# Substitutions in a minibinder against a four-helix bundle protein

The target was a four-helix bundle protein from Chloroflexota, possibly a single domain of the full protein. Its binding site lay along two helices and an adjoining loop.

Target sequence: MKSLLQSIGAANLLVSRLERLSADSYWAHQASGVRGSLLRLIERYERTSQLSDQELRSLENALQMGYRLLSYAAKEISSSH

Starting minibinder, 87 residues: MLEELKEKLRELLKKYMGIILNEEQIEASVDFIVEFFFLNKENLDLVVDFVKDVLEDGIKKSGTGKKVDKKDMEELKKMLKKVAEEQ

Here is the predicted structure of the unmutated complex.
Amino acid sequence: MKSLLQSIGAANLLVSRLERLSADSYWAHQASGVRGSLLRLIERYERTSQLSDQELRSLENALQMGYRLLSYAAKEISSSH
Amino acid sequence: MLEELKEKLRELLKKYMGIILNEEQIEASVDFIVEFFFLNKENLDLVVDFVKDVLEDGIKKSGTGKKVDKKDMEELKKMLKKVAEEQ
Repeated sequence: MKSLLQSIGAANLLVSRLERLSADSYWAHQASGVRGSLLRLIERYERTSQLSDQELRSLENALQMGYRLLSYAAKEISSSH
Repeated sequence: MLEELKEKLRELLKKYMGIILNEEQIEASVDFIVEFFFLNKENLDLVVDFVKDVLEDGIKKSGTGKKVDKKDMEELKKMLKKVAEEQ
């Protein structure tokens, strides 16, 4: 229960961070995809108060990819002259 | 099959987002989508929806007024299934 709640909390925070990526970042398109995936899983949890084991794995995988996108976006900014 | 999937993804990205992405950006996008697919092979609907969201965001920013063709997503899902079964 705590790990599910922690993952849902992390997903909500990540949704907000992905939404705030610069429109000029070319990673913004993939961020929209990850954000959509996270929102679908959050909405499932809000509707049922549960996620299946498969859905929880999908949530954790989407979190991983979202954090990676934030890292890529940070590198994009750093590599500008 | 993986190479065929990559080519399909390039085709989709060029079709819907080609005016805002150069070739390097298309390849980076393909690599990210493939990585997302391999992490989520057990939930192919999530992967299909992910790609659709990427393309829809690209369409919005391109200003073209296009819509993502249902046939394109059906073909993508078939390819994803084949690659997932081979891995």

All structures and binding effects described here were computed, not measured. Each step modified the baseline, meaning the best design up to that point. Residues belong to the binder unless identified as the target's.

## The centre of the interface

Step 1 combined A28->R and F32->W in helix 2. A28 rested on target Y26, while F32 lay among target W27, Q30, V34, M65, L69 and Y72. In essence, the pair reduced predicted binding, and it was dropped. No reliable complex emerged. Either larger side chain may have crowded the interface.

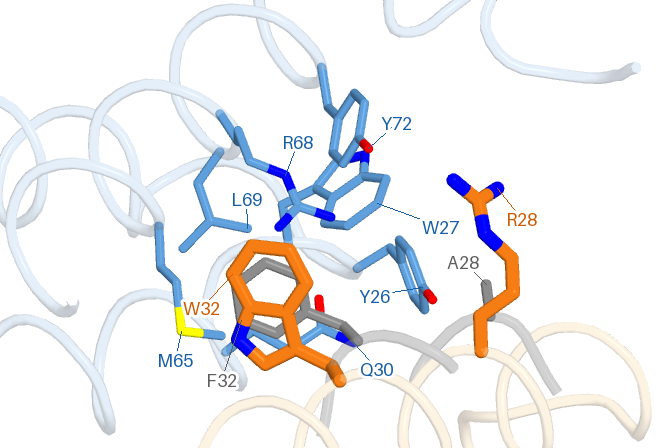
F32->W and A28->R near target Y26, W27, M65 and Y72, with old side chains in gray, new ones in orange and target residues in blue. The close-ups each come from a single predicted structure, whose polar contacts are dashed; the text goes by what most predictions agree on, which may be fewer bonds.

Step 2 paired F32->L, at the same largely hydrophobic patch, with G58->A in helix 3, where the glycine grazed target H29. Introducing them lowered predicted affinity, and neither was kept. The binder's placement became uncertain. Leucine may have covered the patch less fully than a ring, although the alanine could also have contributed.

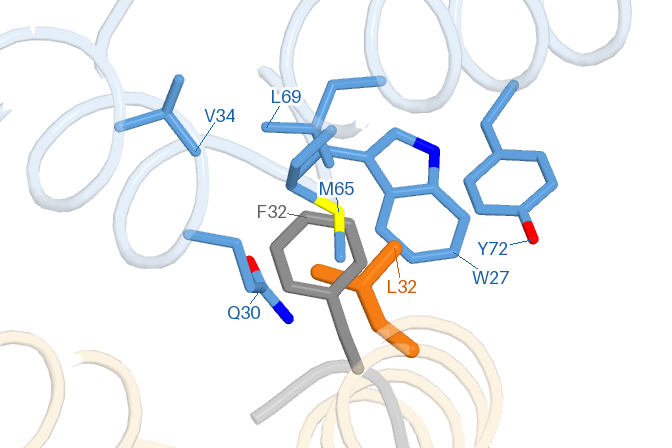
F32->L among target W27, Q30, V34, M65, L69 and Y72.

Step 3 made F50->Y in helix 3, where the ring lay over target G33 and V34. The variant was predicted to perform better than the baseline and replaced it. Y50 kept that packing and added a hydrogen bond to target Q30. V54 also reached target Q30, while F32 lost contact with target V34. Tyrosine probably suited the site by retaining a flat ring over the target glycine while offering a hydroxyl to a polar neighbour.

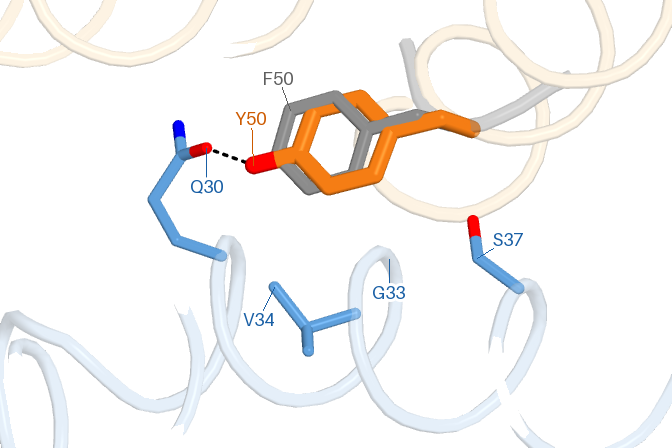
F50->Y beside target Q30, G33, V34 and S37.

Step 4 tested F32->M, replacing a ring that now touched target Q30, M65, L69 and Y72. Once methionine was introduced, the modelled interaction weakened greatly, so F32 stayed. The variant could not be placed with confidence. A flexible chain was probably a poor substitute for a broad, rigid ring.

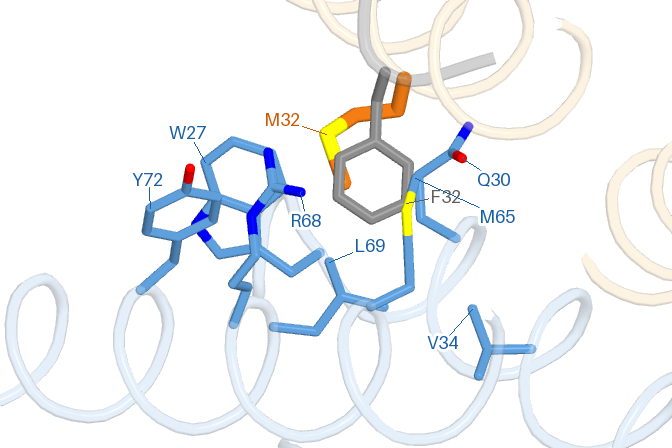
F32->M with target W27, Q30, M65, L69 and Y72 nearby.

Step 5 combined Y50->L with V54->Y. Y50 contacted target Q30, G33 and V34, and V54 lay against target H29 and Q30. With both in place, the binder was expected to bind far more loosely, and the pair was discarded. No dependable structure was available to distinguish loss of the ring at position 50 from crowding at 54.

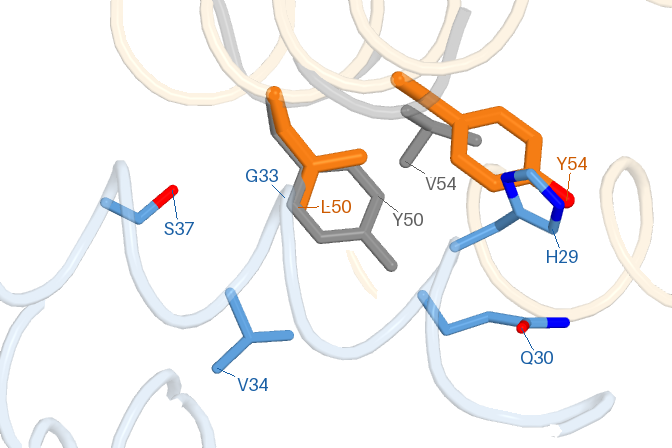
Y50->L and V54->Y facing target H29, Q30, G33 and V34.

Step 6 made Y50->L alone, removing the ring over target G33 and V34 and its bond to target Q30. The effect was a sharp reduction in predicted binding, and Y50 was retained. Again the complex was poorly defined, so leucine alone sufficed for a large loss. Its branched side chain probably fitted the shallow surface at the target glycine less well than either aromatic residue.

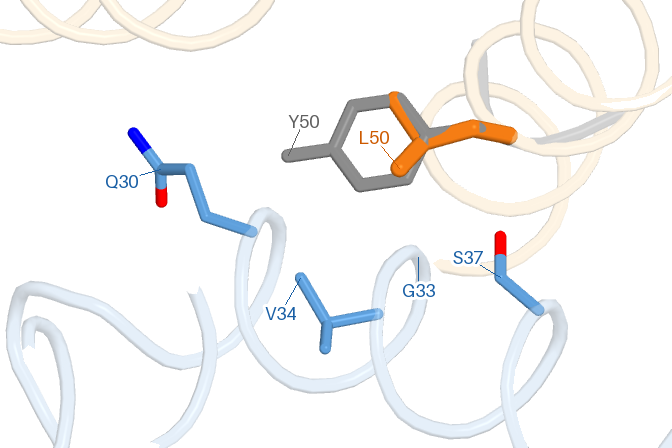
Y50->L beside target Q30, G33, V34 and S37.

Step 7 brought together F32->E, I33->S and N40->L in helix 2. F32 occupied the patch around target M65 and L69, I33 brushed target Q30, and N40 lightly touched target S58 and N61. Introducing the three greatly lowered computed affinity, and none was kept. No clear binding arrangement remained. Burying a charge at position 32 was a plausible cause, but it was not tested separately.

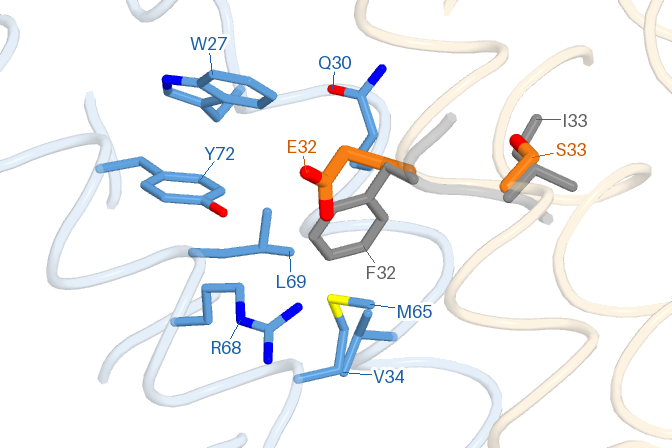
F32->E and I33->S near target Q30, V34, M65 and L69.

## The flanks of the interface

Step 8 combined L21->P, I33->T and L46->F. Loop residue L21 lay against target Y26, I33 skimmed target Q30, and L46 in helix 3 rested on target S37. The variant outperformed the baseline in the prediction, and all three substitutions were carried forward. F46 reached target L41, S58 and A62 as well as S37, whereas P21 and T33 made no consistent target contact. The larger ring may have helped by bridging the two target helices, though its share was not isolated. Among other shifts, F32 regained target V34 and Y50 lost its hydrogen bond, suggesting that this bond was dispensable.

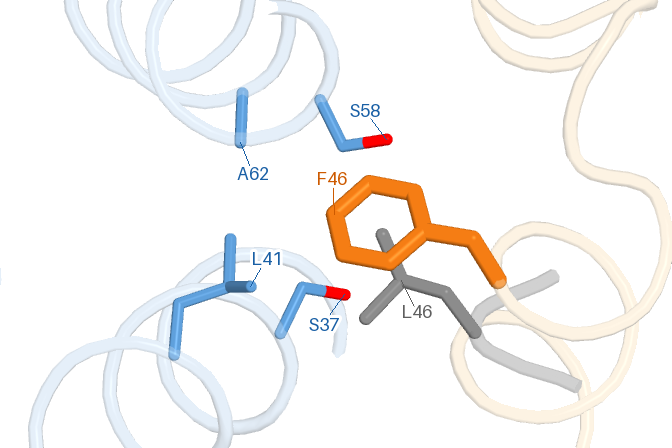
L46->F among target S37, L41, S58 and A62.

Step 9 paired E24->P in helix 2 with D49->G in helix 3. E24 scarcely met target Y26, and D49 lay against target R40. Once both were introduced, the modelled interaction strengthened, and the variant became the baseline. The backbones of P24 and G49 formed hydrogen bonds to target Y26 and R40, respectively, and Q25 bonded to the backbone of target Y26. F32 lost contact with target W27. A closer approach of the binder's main chain may explain the gain, which could not be assigned to either substitution.

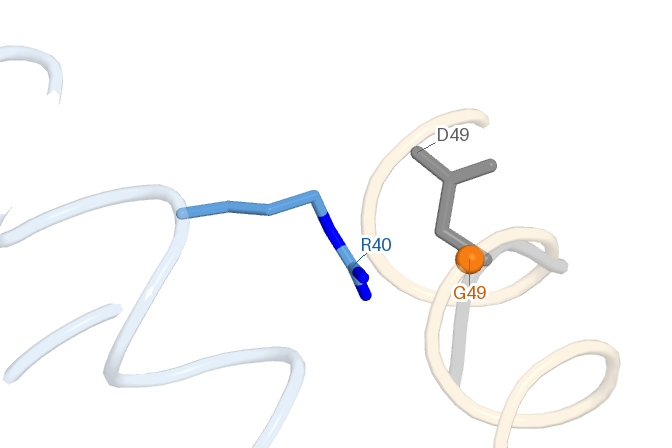
D49->G next to target R40.

## Helix 2, the following loop and helix 4

Step 10 tried F32->M on this newer baseline, where the ring touched target Q30, V34, M65 and L69. With methionine in place, the binder was predicted to bind much more loosely, and F32 was kept. M32 nevertheless reached target W27, Q30, M65, L69 and Y72. Y50 recovered its bond to target Q30, while L39 lost its packing on target M65. These contacts did not explain so large a drop, but both methionine results suggested that the ring itself mattered.

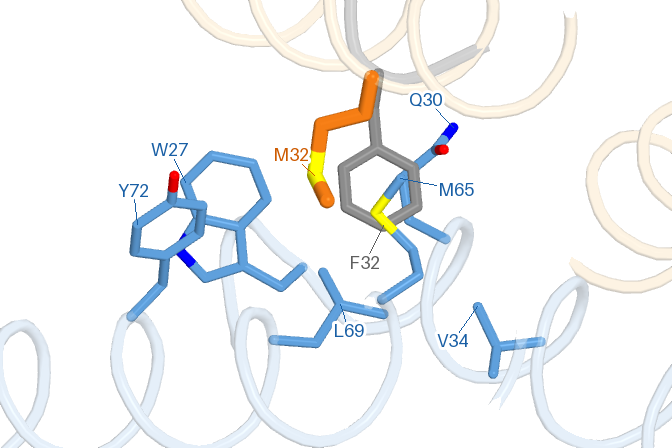
F32->M among target W27, Q30, V34, M65, L69 and Y72.

Step 11 made N43->A in the loop after helix 2, where the asparagine touched target Q54 and hydrogen-bonded to target S58. This reduced predicted binding and was not retained. Alanine kept the first contact but had no amide for the second, a likely reason for the decline. Elsewhere, Q25 lost its bond to the target Y26 backbone and S29 gained one to target Q30.

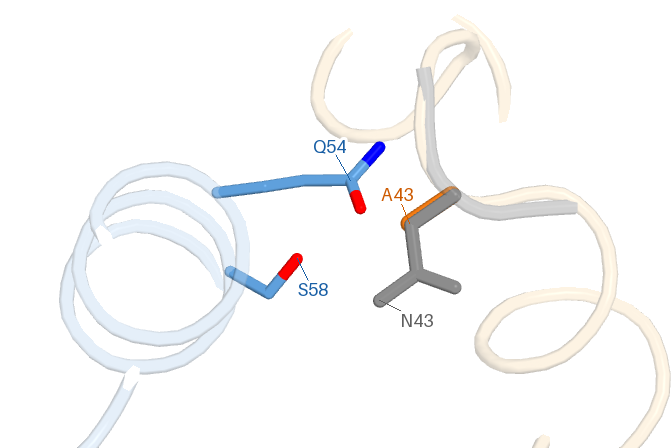
N43->A beside target Q54 and S58.

Step 12 made K78->E in helix 4, at a position with no consistent target contact. Introducing it left predicted affinity about the same, and the baseline stood. E78 also stayed clear of the target, which probably explains why reversing the charge mattered little.

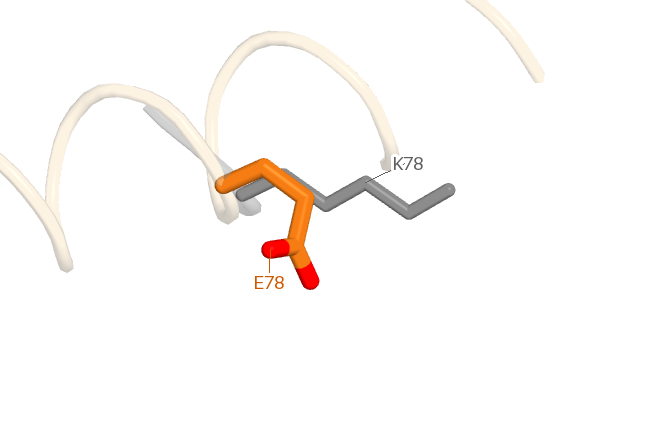
K78->E, with no target residue close enough to be drawn.

## Along helices 3 and 2

Step 13 made G58->V, replacing the glycine that grazed target H29. The variant was computed to perform better than the baseline and succeeded it. V58 packed against target H29, while M17 in helix 1 lost its contact with that histidine. Valine probably gave the ring a nonpolar surface that glycine could not supply. The earlier alanine here had been combined with F32->L, so it offered no clean comparison.

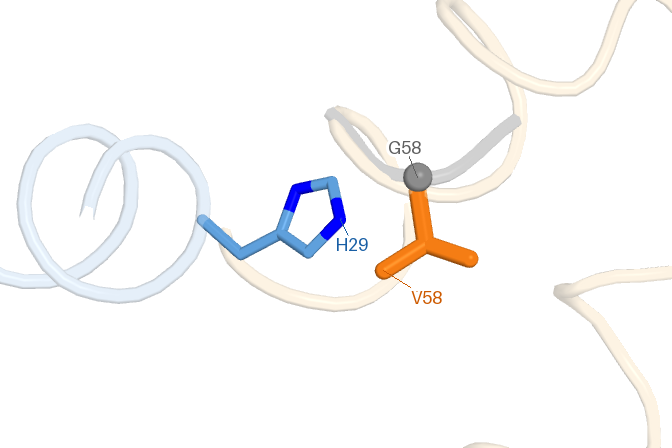
G58->V next to target H29.

Step 14 combined A28->P, G49->L and Y50->R. A28 touched target Y26 and W27, the G49 backbone bonded to target R40, and Y50 covered target G33 and V34. Once these were introduced, the predicted interaction weakened severely, and all were discarded. The binding geometry was uncertain. Proline may have distorted helix 2, leucine may have crowded target R40, or arginine may have failed to replace the ring.

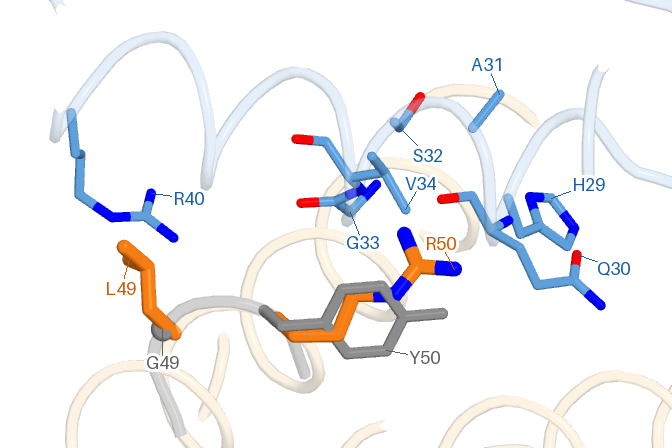
Y50->R and G49->L, laid onto the earlier design's pose, near target Q30, G33, V34 and R40.

Step 15 made S29->N in helix 2, where the serine only just reached target Q30. With asparagine in place, the binder was expected to bind about as before, and S29 was kept. N29 settled against target Q30, but this extra contact apparently added little.

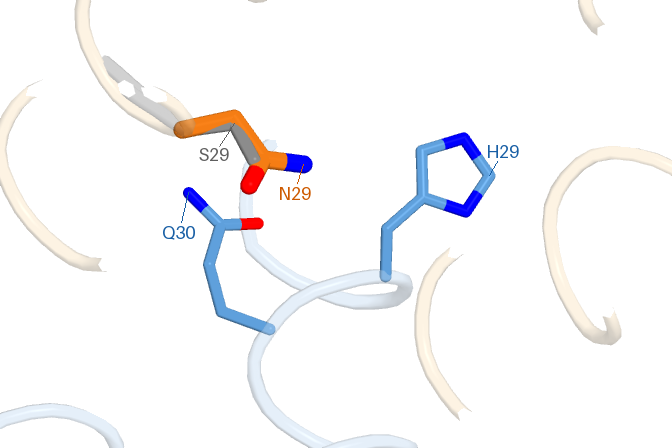
S29->N beside target H29 and Q30.

Step 16 combined E35->L, L39->I and N40->S in helix 2. E35 formed a salt bridge with target R68, and L39 lay against target N61 and M65. Both N40 and the L39 backbone hydrogen-bonded to target N61. Together the substitutions cut predicted binding heavily, and the baseline stood. No trustworthy complex was obtained. Loss of the charge pair, altered branching at position 39 and a shorter polar side chain at 40 were all possible causes.

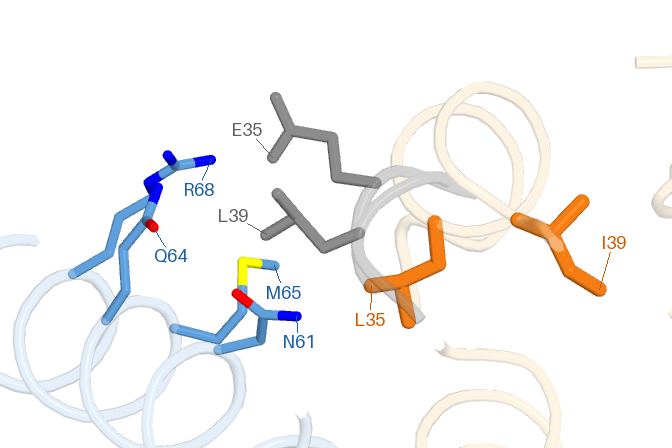
L39->I and E35->L, laid onto the earlier design's pose, near target N61, Q64, M65 and R68.

## The interface as a whole

The best design came from step 13 and carried L21->P, E24->P, I33->T, L46->F, D49->G, F50->Y and G58->V. Its predicted binding was far better than that of the starting design, and its interface was modelled with confidence.

Final sequence: MLEELKEKLRELLKKYMGIIPNEPQIEASVDFTVEFFFLNKENLDFVVGYVKDVLEDVIKKSGTGKKVDKKDMEELKKMLKKVAEEQ

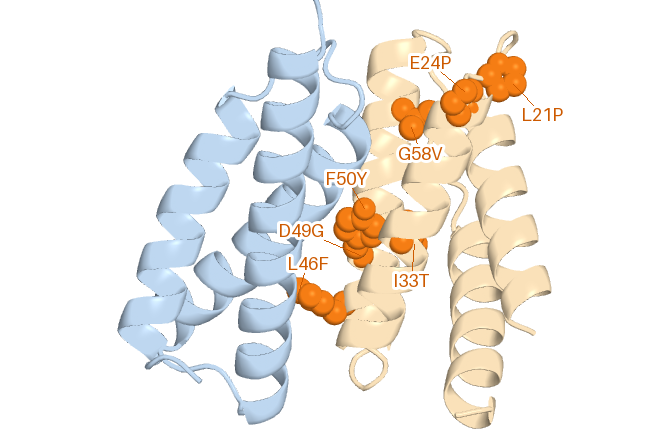
The final complex, with the target in pale blue, the binder in pale orange and side chains that differ from the start as orange spheres.

The predictions favored an aromatic centre: phenylalanine at binder position 32 against target M65, L69 and Y72, and a ring at 50, preferably tyrosine, over target G33 and V34. They also favored valine at 58 against target H29 and a hydrogen-bonding asparagine at 43 for target S58. Phenylalanine at 46, proline at 24 and glycine at 49 were supported only as parts of combinations. Around this centre, the preferred design kept L39 on target M65 and matched the acidic E35, E42 and D53 to target R68, R57 and R40, respectively.

The predictions argued against methionine at 32, leucine at 50 and alanine at 43, each tested alone. They also disfavored combinations that otherwise replaced F32, put a charge at either aromatic position, or changed E35, L39 and N40 together.